# A nanobody loop on the helices of Exo70

A helical surface that mixes hydrophobic and charged side chains poses a chemical problem: a binder must cover the nonpolar groups without cutting charges off from water or a partner. Here the surface belonged to an Exo70 family exocyst subunit from the IRL clade, and the binder was a nanobody. All structures and outcomes below were computed, and none rests on a binding measurement.

Target sequence: MNYQRNSWNKVLEFMKLDNNASMQPNEEANSMKDKLKSFNKLFGKICRVQSSWFIVDKHLKREIITSIVKLLLPAYAKFIRRFQRVLQFGKNADKYIKYEMEDIATGLDDLFQGSSKSD

Starting nanobody: QVQLVESGGGLVQAGDSLRLSCAASGRTSSLKLMAWFRQAPGKEREFVAAINLSDGSTYYADSVRGRFTISKDNAKNTVNLRMNSLKSEDTAIYYCAALSFSLRTPEFMIYAAQYWGQGTQVTVSS

A model of the two together, with the target as the first chain:
């Protein structure tokens, strides 16, 4: 399945947590802000594009979406939890968090439905 | 904050019926979707049934369709699972789960559910 591999792999890569062995708290915070900013742009773009695609085979569609959901939802939840901890010194984490878990879950649930509308 | 408590599990014979209940307490007015999952020894947790609390729509795994019925009791904030024609393969810990939003595909709740109960054991002997 080549059609989504690069796009979703990049999205998932932004949600990977650093090993943080040598990173100072403010460096980690800035790194996570950059990752979240990149995630917000790419996730939004992919969801807009791929919600307009249509996969006729319902079983194949389900398998593809499940493979993405299984990886991304836990990764996003972990990232946001760590992000909120790291930024609690500044109390500004919420202004960088564009998507709630609901938005991630429903965006993935909407992939490949053949929607003609963006937004 | 929402708390989920399952009840009604037990040891039964193949062919028997059993009713599980999931009582929700706390800020329950925000809940939109509730579901049952189960986990047999050595297996991953799997979807059983779900109910959309807004419109009453129900969803079932193929393995239980026609045998299990999910329903809600609005007055008590309780979701029930009536299990008929039980088989040994239904043996598992049954978990209640809840979300504050709806999904087209309730099976995805296992990755997104905000609230989980501690589980209730159902054992079906042959």
């Amino acid at each position: 399945m080549n059609y989504q591999r690069n796009s979703w792999n990049k999205v998932l890569e932004f949600m990977k947590l650093d090993n943080n062995a040598s990173m100072q708290p403010n460096e980690e915070a800035n790194s996570m802000k950059d990752k979240l900013k990149s995630f917000n742009k790419l996730f939004g773009k992919i969801c807009r594009v791929q919600s307009s695609w249509f996969i006729v085979d319902k079983h194949l569609k389900r398998e593809i979406i499940t493979s993405i959901v299984k990886l991304l939802l836990p990764a996003y939840a972990k990232f946001i939890r760590r992000f909120q901890r790291v930024l609690q010194f500044g109390k500004n984490a919420d202004k960088y968090i564009k998507y709630e878990m609901e938005d991630i879950a429903t965006g993935l649930d909407d992939l490949f439905q053949g929607s003609s509308k963006s937004d | 904050q929402v708390q989920l408590v399952e009840s009604g599990g037990g040891l039964v014979q193949a062919g028997d019926s059993l009713r599980l209940s999931c009582a929700a307490s706390g800020r329950t007015s925000s809940l939109k979707l509730m579901a049952w999952f189960r986990q047999a020894p050595g297996k991953e947790r799997e979807f059983v049934a779900a109910i959309n609390l807004s419109d009453g729509s129900t969803y079932y795994a193929d393995s239980v369709r026609g045998r299990f019925t999910i329903s809600k009791d609005n007055a008590k904030n309780t979701v029930n699972l009536r299990m008929n024609s039980l088989k040994s393969e239904d043996t598992a810990i049954y978990y209640c789960a809840a979300l504050s939003f709806s999904l087209r595909t309730p099976e995805f709740m296992i990755y997104a559910a905000q609230y989980w109960g501690q589980g209730t054991q159902v054992t079906v002997s042959s």

Numbering runs sequentially along each chain, without an antibody scheme. Target residues are always labelled as such; all others belong to the nanobody.

The starting design engaged the target through its CDR3 loop. F101, L103, F108 and Y111 lay against helical residues, while R104, T105 and E107 made polar contacts. Each trial was compared with the baseline, the best design up to that point.

## CDR3 and the charged side chains

Trial 1, R104->Y + Y111->L, was predicted to bind worse. R104 had formed a salt bridge with target D110, which neutral tyrosine could not replace. Y111 had rested on target V69 and K70, whereas leucine only grazed target L73, P74, A77 and M101. The pose shifted too, so neither substitution could be blamed alone.

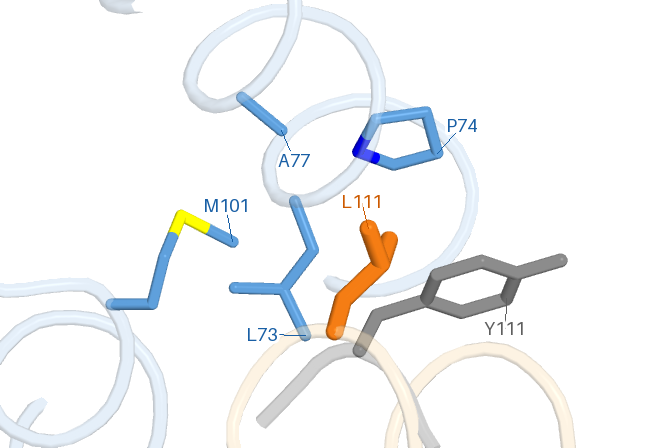
Y111->L near target L73, P74, A77 and M101, with the old binder laid onto the new pose; old side chains are gray, new ones orange and target residues blue. In every panel, a dashed line is a polar contact in that particular model; the text counts only contacts that most of the models share.

In trial 2, R104->K was predicted to be neutral and was not kept. Lysine preserved the salt bridge with target D110 and leaned on target D109, where arginine had made a backbone hydrogen bond. Either positive side chain apparently sufficed in this setting.

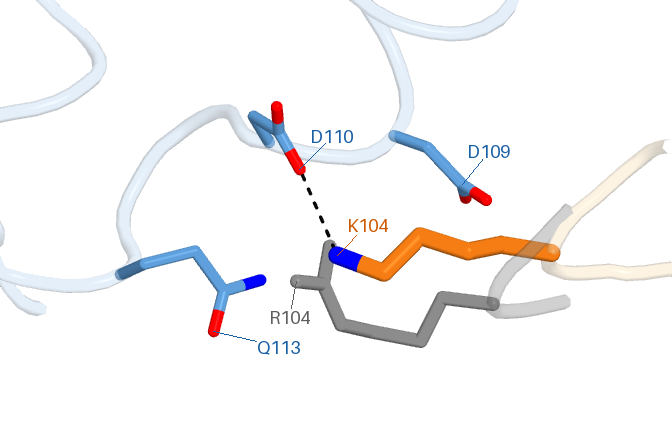
R104->K beside target D109, D110 and Q113.

With Y111->F in trial 3, the modelled interface deteriorated. Both rings touched target V69 and K70, so the contacts offered no explanation. Since only the hydroxyl was removed, that group seemed to matter.

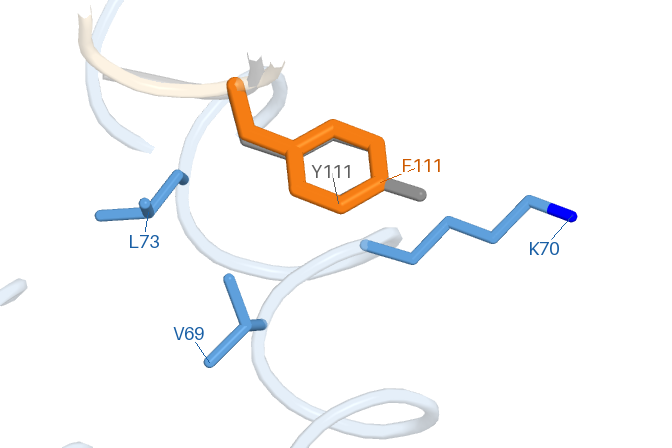
Y111->F beside target V69, K70 and L73.

## The helical face beneath CDR3

Trial 4 combined F101->Y + F108->M and was predicted to be deleterious. Tyrosine kept target E102 but exchanged target A105 for target M101. F108 had covered target I65, T66, V69 and D109; flexible methionine retained only target V69. The salt bridge from E107 to target R62 also disappeared.

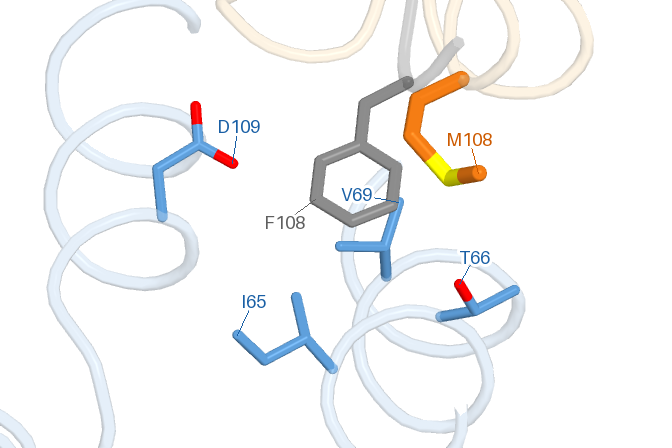
F108->M among target I65, T66, V69 and D109.

F108->I, in trial 5, was predicted to bind better and became the baseline. Isoleucine gave up target T66, kept the ring's other partners and reached target A105 and L108. Its branched hydrocarbon probably fitted this largely nonpolar patch more closely. Nearby, R104 gained a salt bridge with target D109, and L103 met target T106.

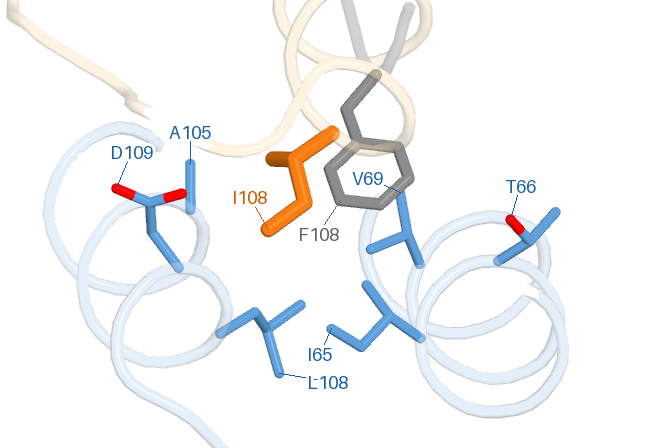
F108->I among target I65, T66, V69, A105, L108 and D109.

The modelled interface deteriorated in trial 6, with S102->N + I108->E. Asparagine, like serine, scarcely reached the target. Glutamate retained only target V69 from isoleucine's patch and brought a negative charge close to target D109. Lost packing and repulsion were the likely costs.

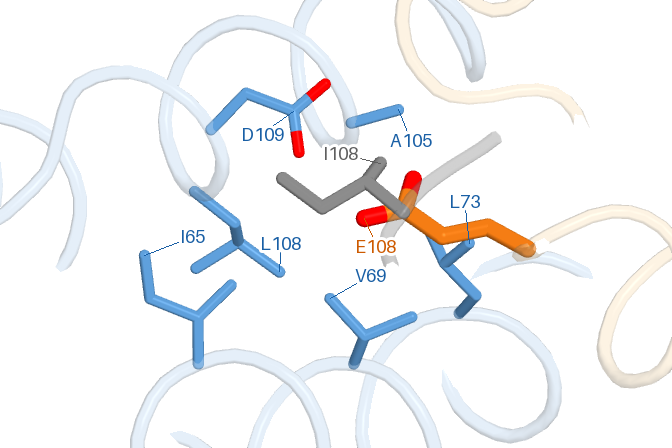
I108->E among target I65, V69, L73, A105, L108 and D109.

For trial 7, S102->T + L103->F, the prediction was much worse binding. Threonine found no lasting partner, and phenylalanine kept target A105 and D109 but lost target T106. The pose moved, and I108 came away from target A105, L108 and D109. The added bulk may have dislodged the loop.

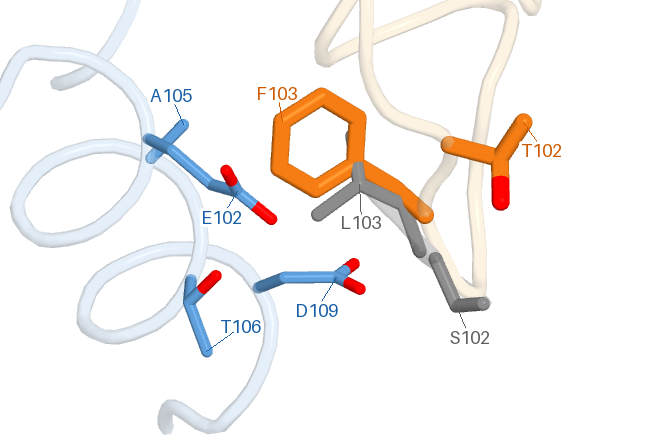
S102->T + L103->F near target E102, A105, T106 and D109.

Trial 8, F101->L + T105->V, was predicted to be deleterious. Leucine kept target E102 but no longer reached target A105. Valine resembles threonine in shape but lacks its hydroxyl, so the side-chain hydrogen bond to target D109 vanished while the backbone one survived. Either loss could have contributed.

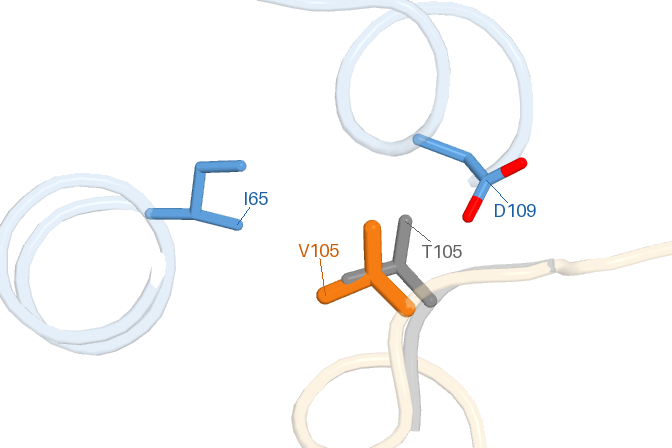
T105->V beside target I65 and D109.

In trial 9, T105->R + I108->W improved the modelled interface, and both were carried forward. Arginine replaced threonine's hydrogen bonds to target D109 with a salt bridge. Tryptophan covered the same residues as isoleucine, presumably with more surface. The pair succeeded even though F101 and L103 lost their packing against target A105, but the credit could not be divided.

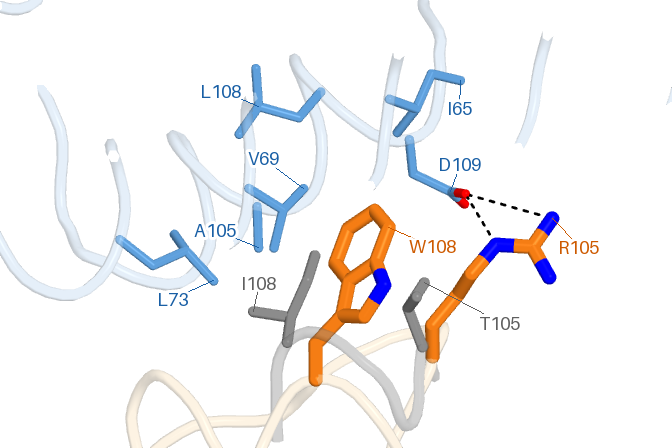
T105->R + I108->W near target I65, V69, L73, A105, L108 and D109, with the old binder laid onto the new pose.

## The middle of CDR3

Trial 10, S102->L + R105->F, was predicted to bind far worse. Leucine made no steady contact. Phenylalanine lay against target R62, forfeiting arginine's salt bridge with target D109. R104 also lost target D110, and W108 lost target A105 and L108, suggesting that charge pairing and packing supported each other.

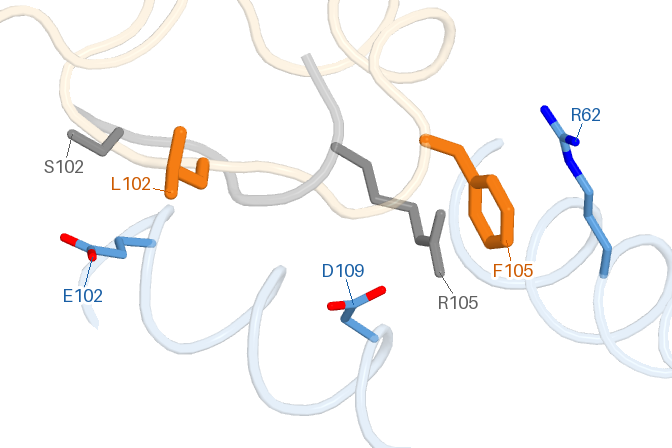
S102->L + R105->F near target R62, E102 and D109.

S102->E + Y111->K, in trial 11, made the modelled interface deteriorate sharply. Glutamate merely brushed target M101. Y111 had packed against target V69, K70 and L73, but lysine made only glancing contacts, perhaps because a flexible cation poorly replaces a ring beside another lysine. The pose shifted, and R104 lost its salt bridges.

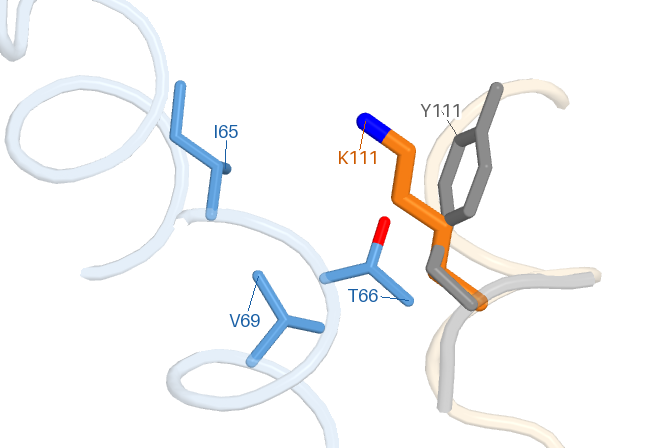
Y111->K near target I65, T66 and V69, with the old binder laid onto the new pose.

Trial 12 paired S102->P + R104->K and was predicted to be deleterious. Proline settled against target E102, but lysine only skimmed target D109, where arginine had bridged to both target D109 and D110. Lysine had been tolerated in trial 2, so the proline or the intervening substitutions may have altered its reach.

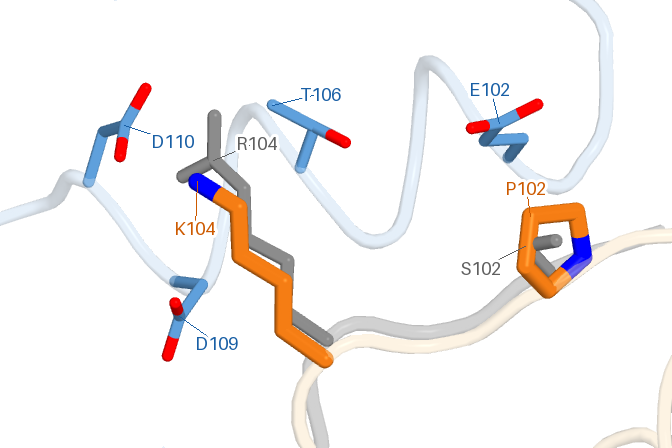
S102->P + R104->K near target E102, T106, D109 and D110.

Worse binding was predicted for trial 13, S102->D + W108->Y. Aspartate placed a like charge near target E102. Tyrosine hydrogen-bonded to target D109 but kept only target V69 among tryptophan's nonpolar partners. R105 also approached positively charged target R62. The new hydrogen bond apparently did not repay these costs.

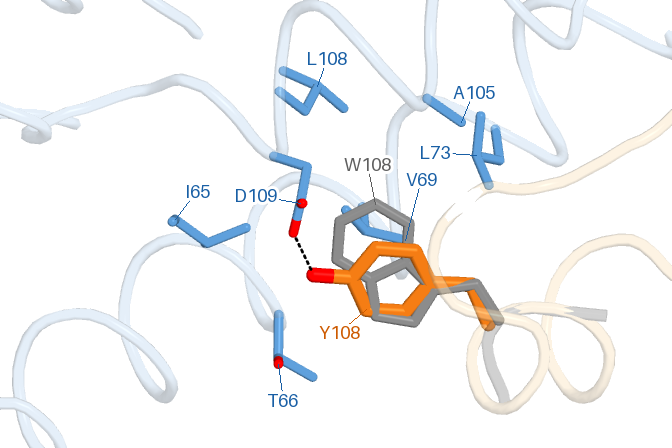
W108->Y among target I65, T66, V69, L73, A105, L108 and D109.

Trial 14, S102->E + L103->P, was predicted to be beneficial and became the baseline. The old residues had hardly touched the target, and the new ones made no steady contact. The gains lay elsewhere: F101 recovered target A105, and both Q1 and R27 reached target F89. Proline restricts the backbone and may have shaped the loop favorably, though its effect was not isolated.

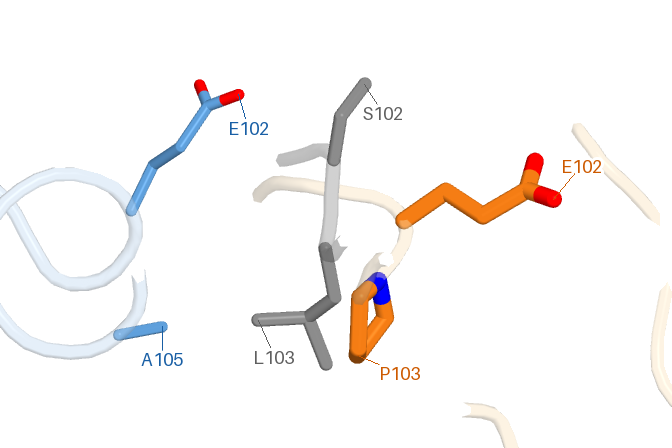
S102->E + L103->P near target E102 and A105.

## The flanks of the site

In trial 15, Y111->V + A112->W was predicted to bind far worse. Y111 had spanned target V69, K70, L73 and P74, while A112 sat just within reach of target L73 and M101. The variant could not be placed reliably, so its contacts were unknown. Loss of the ring and crowding by tryptophan were both plausible causes.

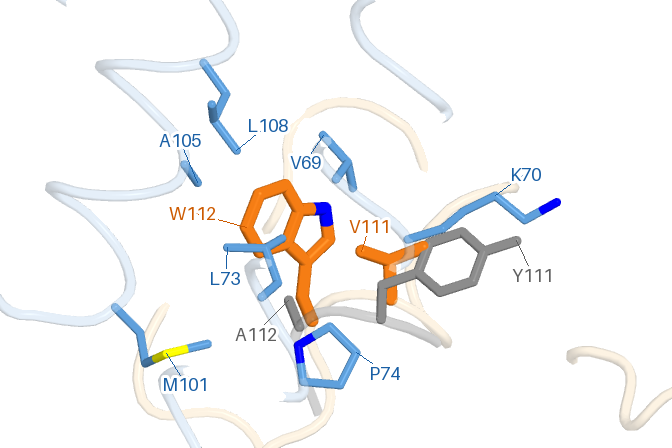
Y111->V + A112->W near target V69, K70, L73, P74, M101, A105 and L108, with the variant laid onto the earlier design's pose.

Trial 16, F101->L + A112->R, was predicted to be strongly deleterious. Again the binding geometry was too uncertain to interpret. The pair removed a ring from target M101, E102 and A105 and put a long, charged side chain where alanine had adjoined nonpolar residues.

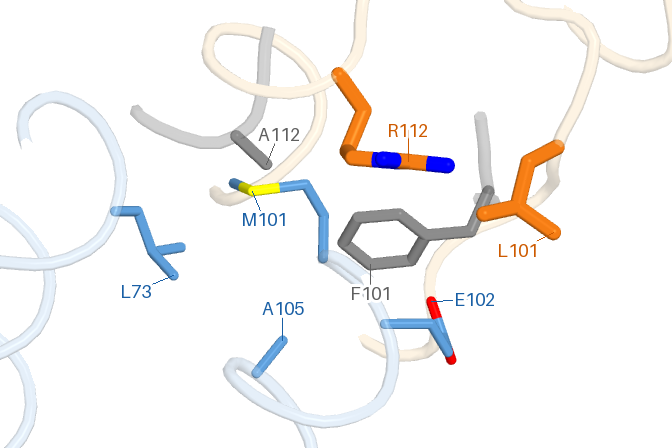
F101->L + A112->R near target L73, M101, E102 and A105.

With F101->A + R104->F in trial 17, the modelled interface deteriorated greatly. Alanine retained only target M101. The new phenylalanine took over target E102 and A105 and touched target L73, but the salt bridge from position 104 to target D109 was gone. The nanobody's E102 also came close to the like-charged target E102. Relocating the ring apparently could not compensate.

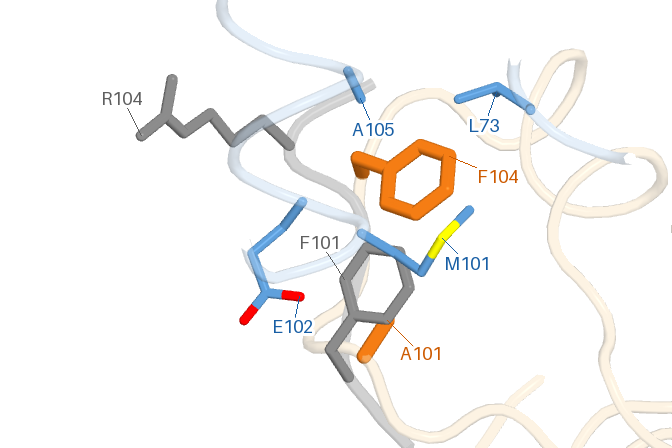
F101->A + R104->F near target L73, M101, E102 and A105, with the old binder laid onto the new pose.

Trial 18, R27->G in CDR1, left predicted binding about the same and was not adopted. Glycine lost arginine's contact with F89 in a target loop, suggesting that this contact contributed little.

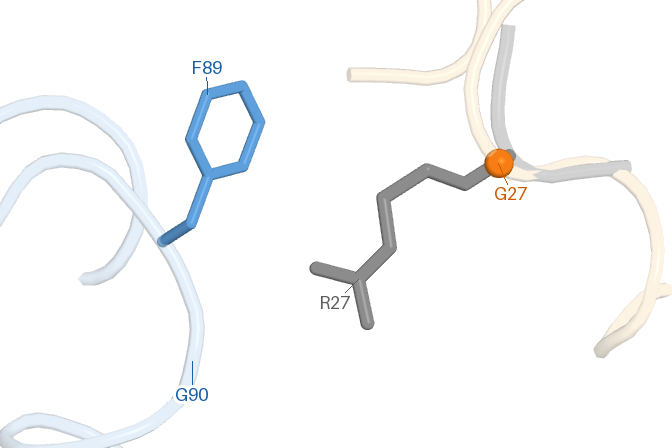
R27->G near target F89 and G90.

## What the Exo70 surface asks of a binder

The best design came from trial 14 and carried S102->E + L103->P + T105->R + F108->W. It was predicted to bind far better than the start, with a confidently modelled interface.

Final nanobody: QVQLVESGGGLVQAGDSLRLSCAASGRTSSLKLMAWFRQAPGKEREFVAAINLSDGSTYYADSVRGRFTISKDNAKNTVNLRMNSLKSEDTAIYYCAALSFEPRRPEWMIYAAQYWGQGTQVTVSS

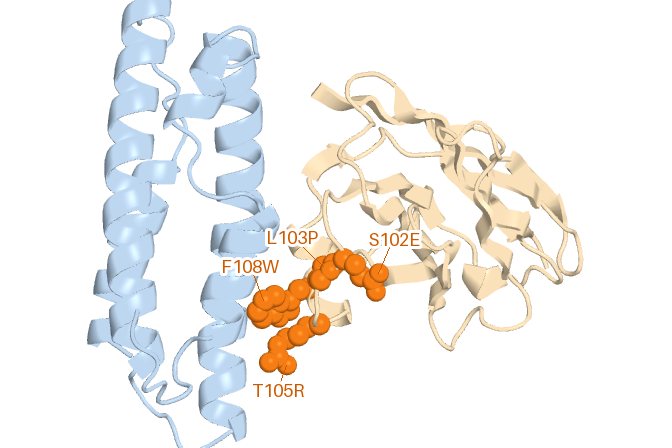
The final complex, with the target pale blue, the nanobody pale orange and side chains that differ from the start as orange spheres.

The predictions favored a hydrophobic side chain at position 108 that covered target I65, V69, A105 and L108, as isoleucine and tryptophan did. They favored tyrosine at 111, over target V69, K70, L73 and P74, and phenylalanine at 101, over target M101, E102 and A105, although the latter was only tested alongside other substitutions. Positive charge at 104 and 105 suited target D109. Q1, Q114 and Y115 extended the final interface to target R81 but were never varied, and the benefit at 102 and 103 seemed indirect.

The predictions argued against acidic side chains facing target D109 or E102, aromatic replacements for the arginines at 104 and 105, and giving up the rings at 101 and 111. Large residues at 112 also appeared risky, though they were only tried together with the loss of one of those rings.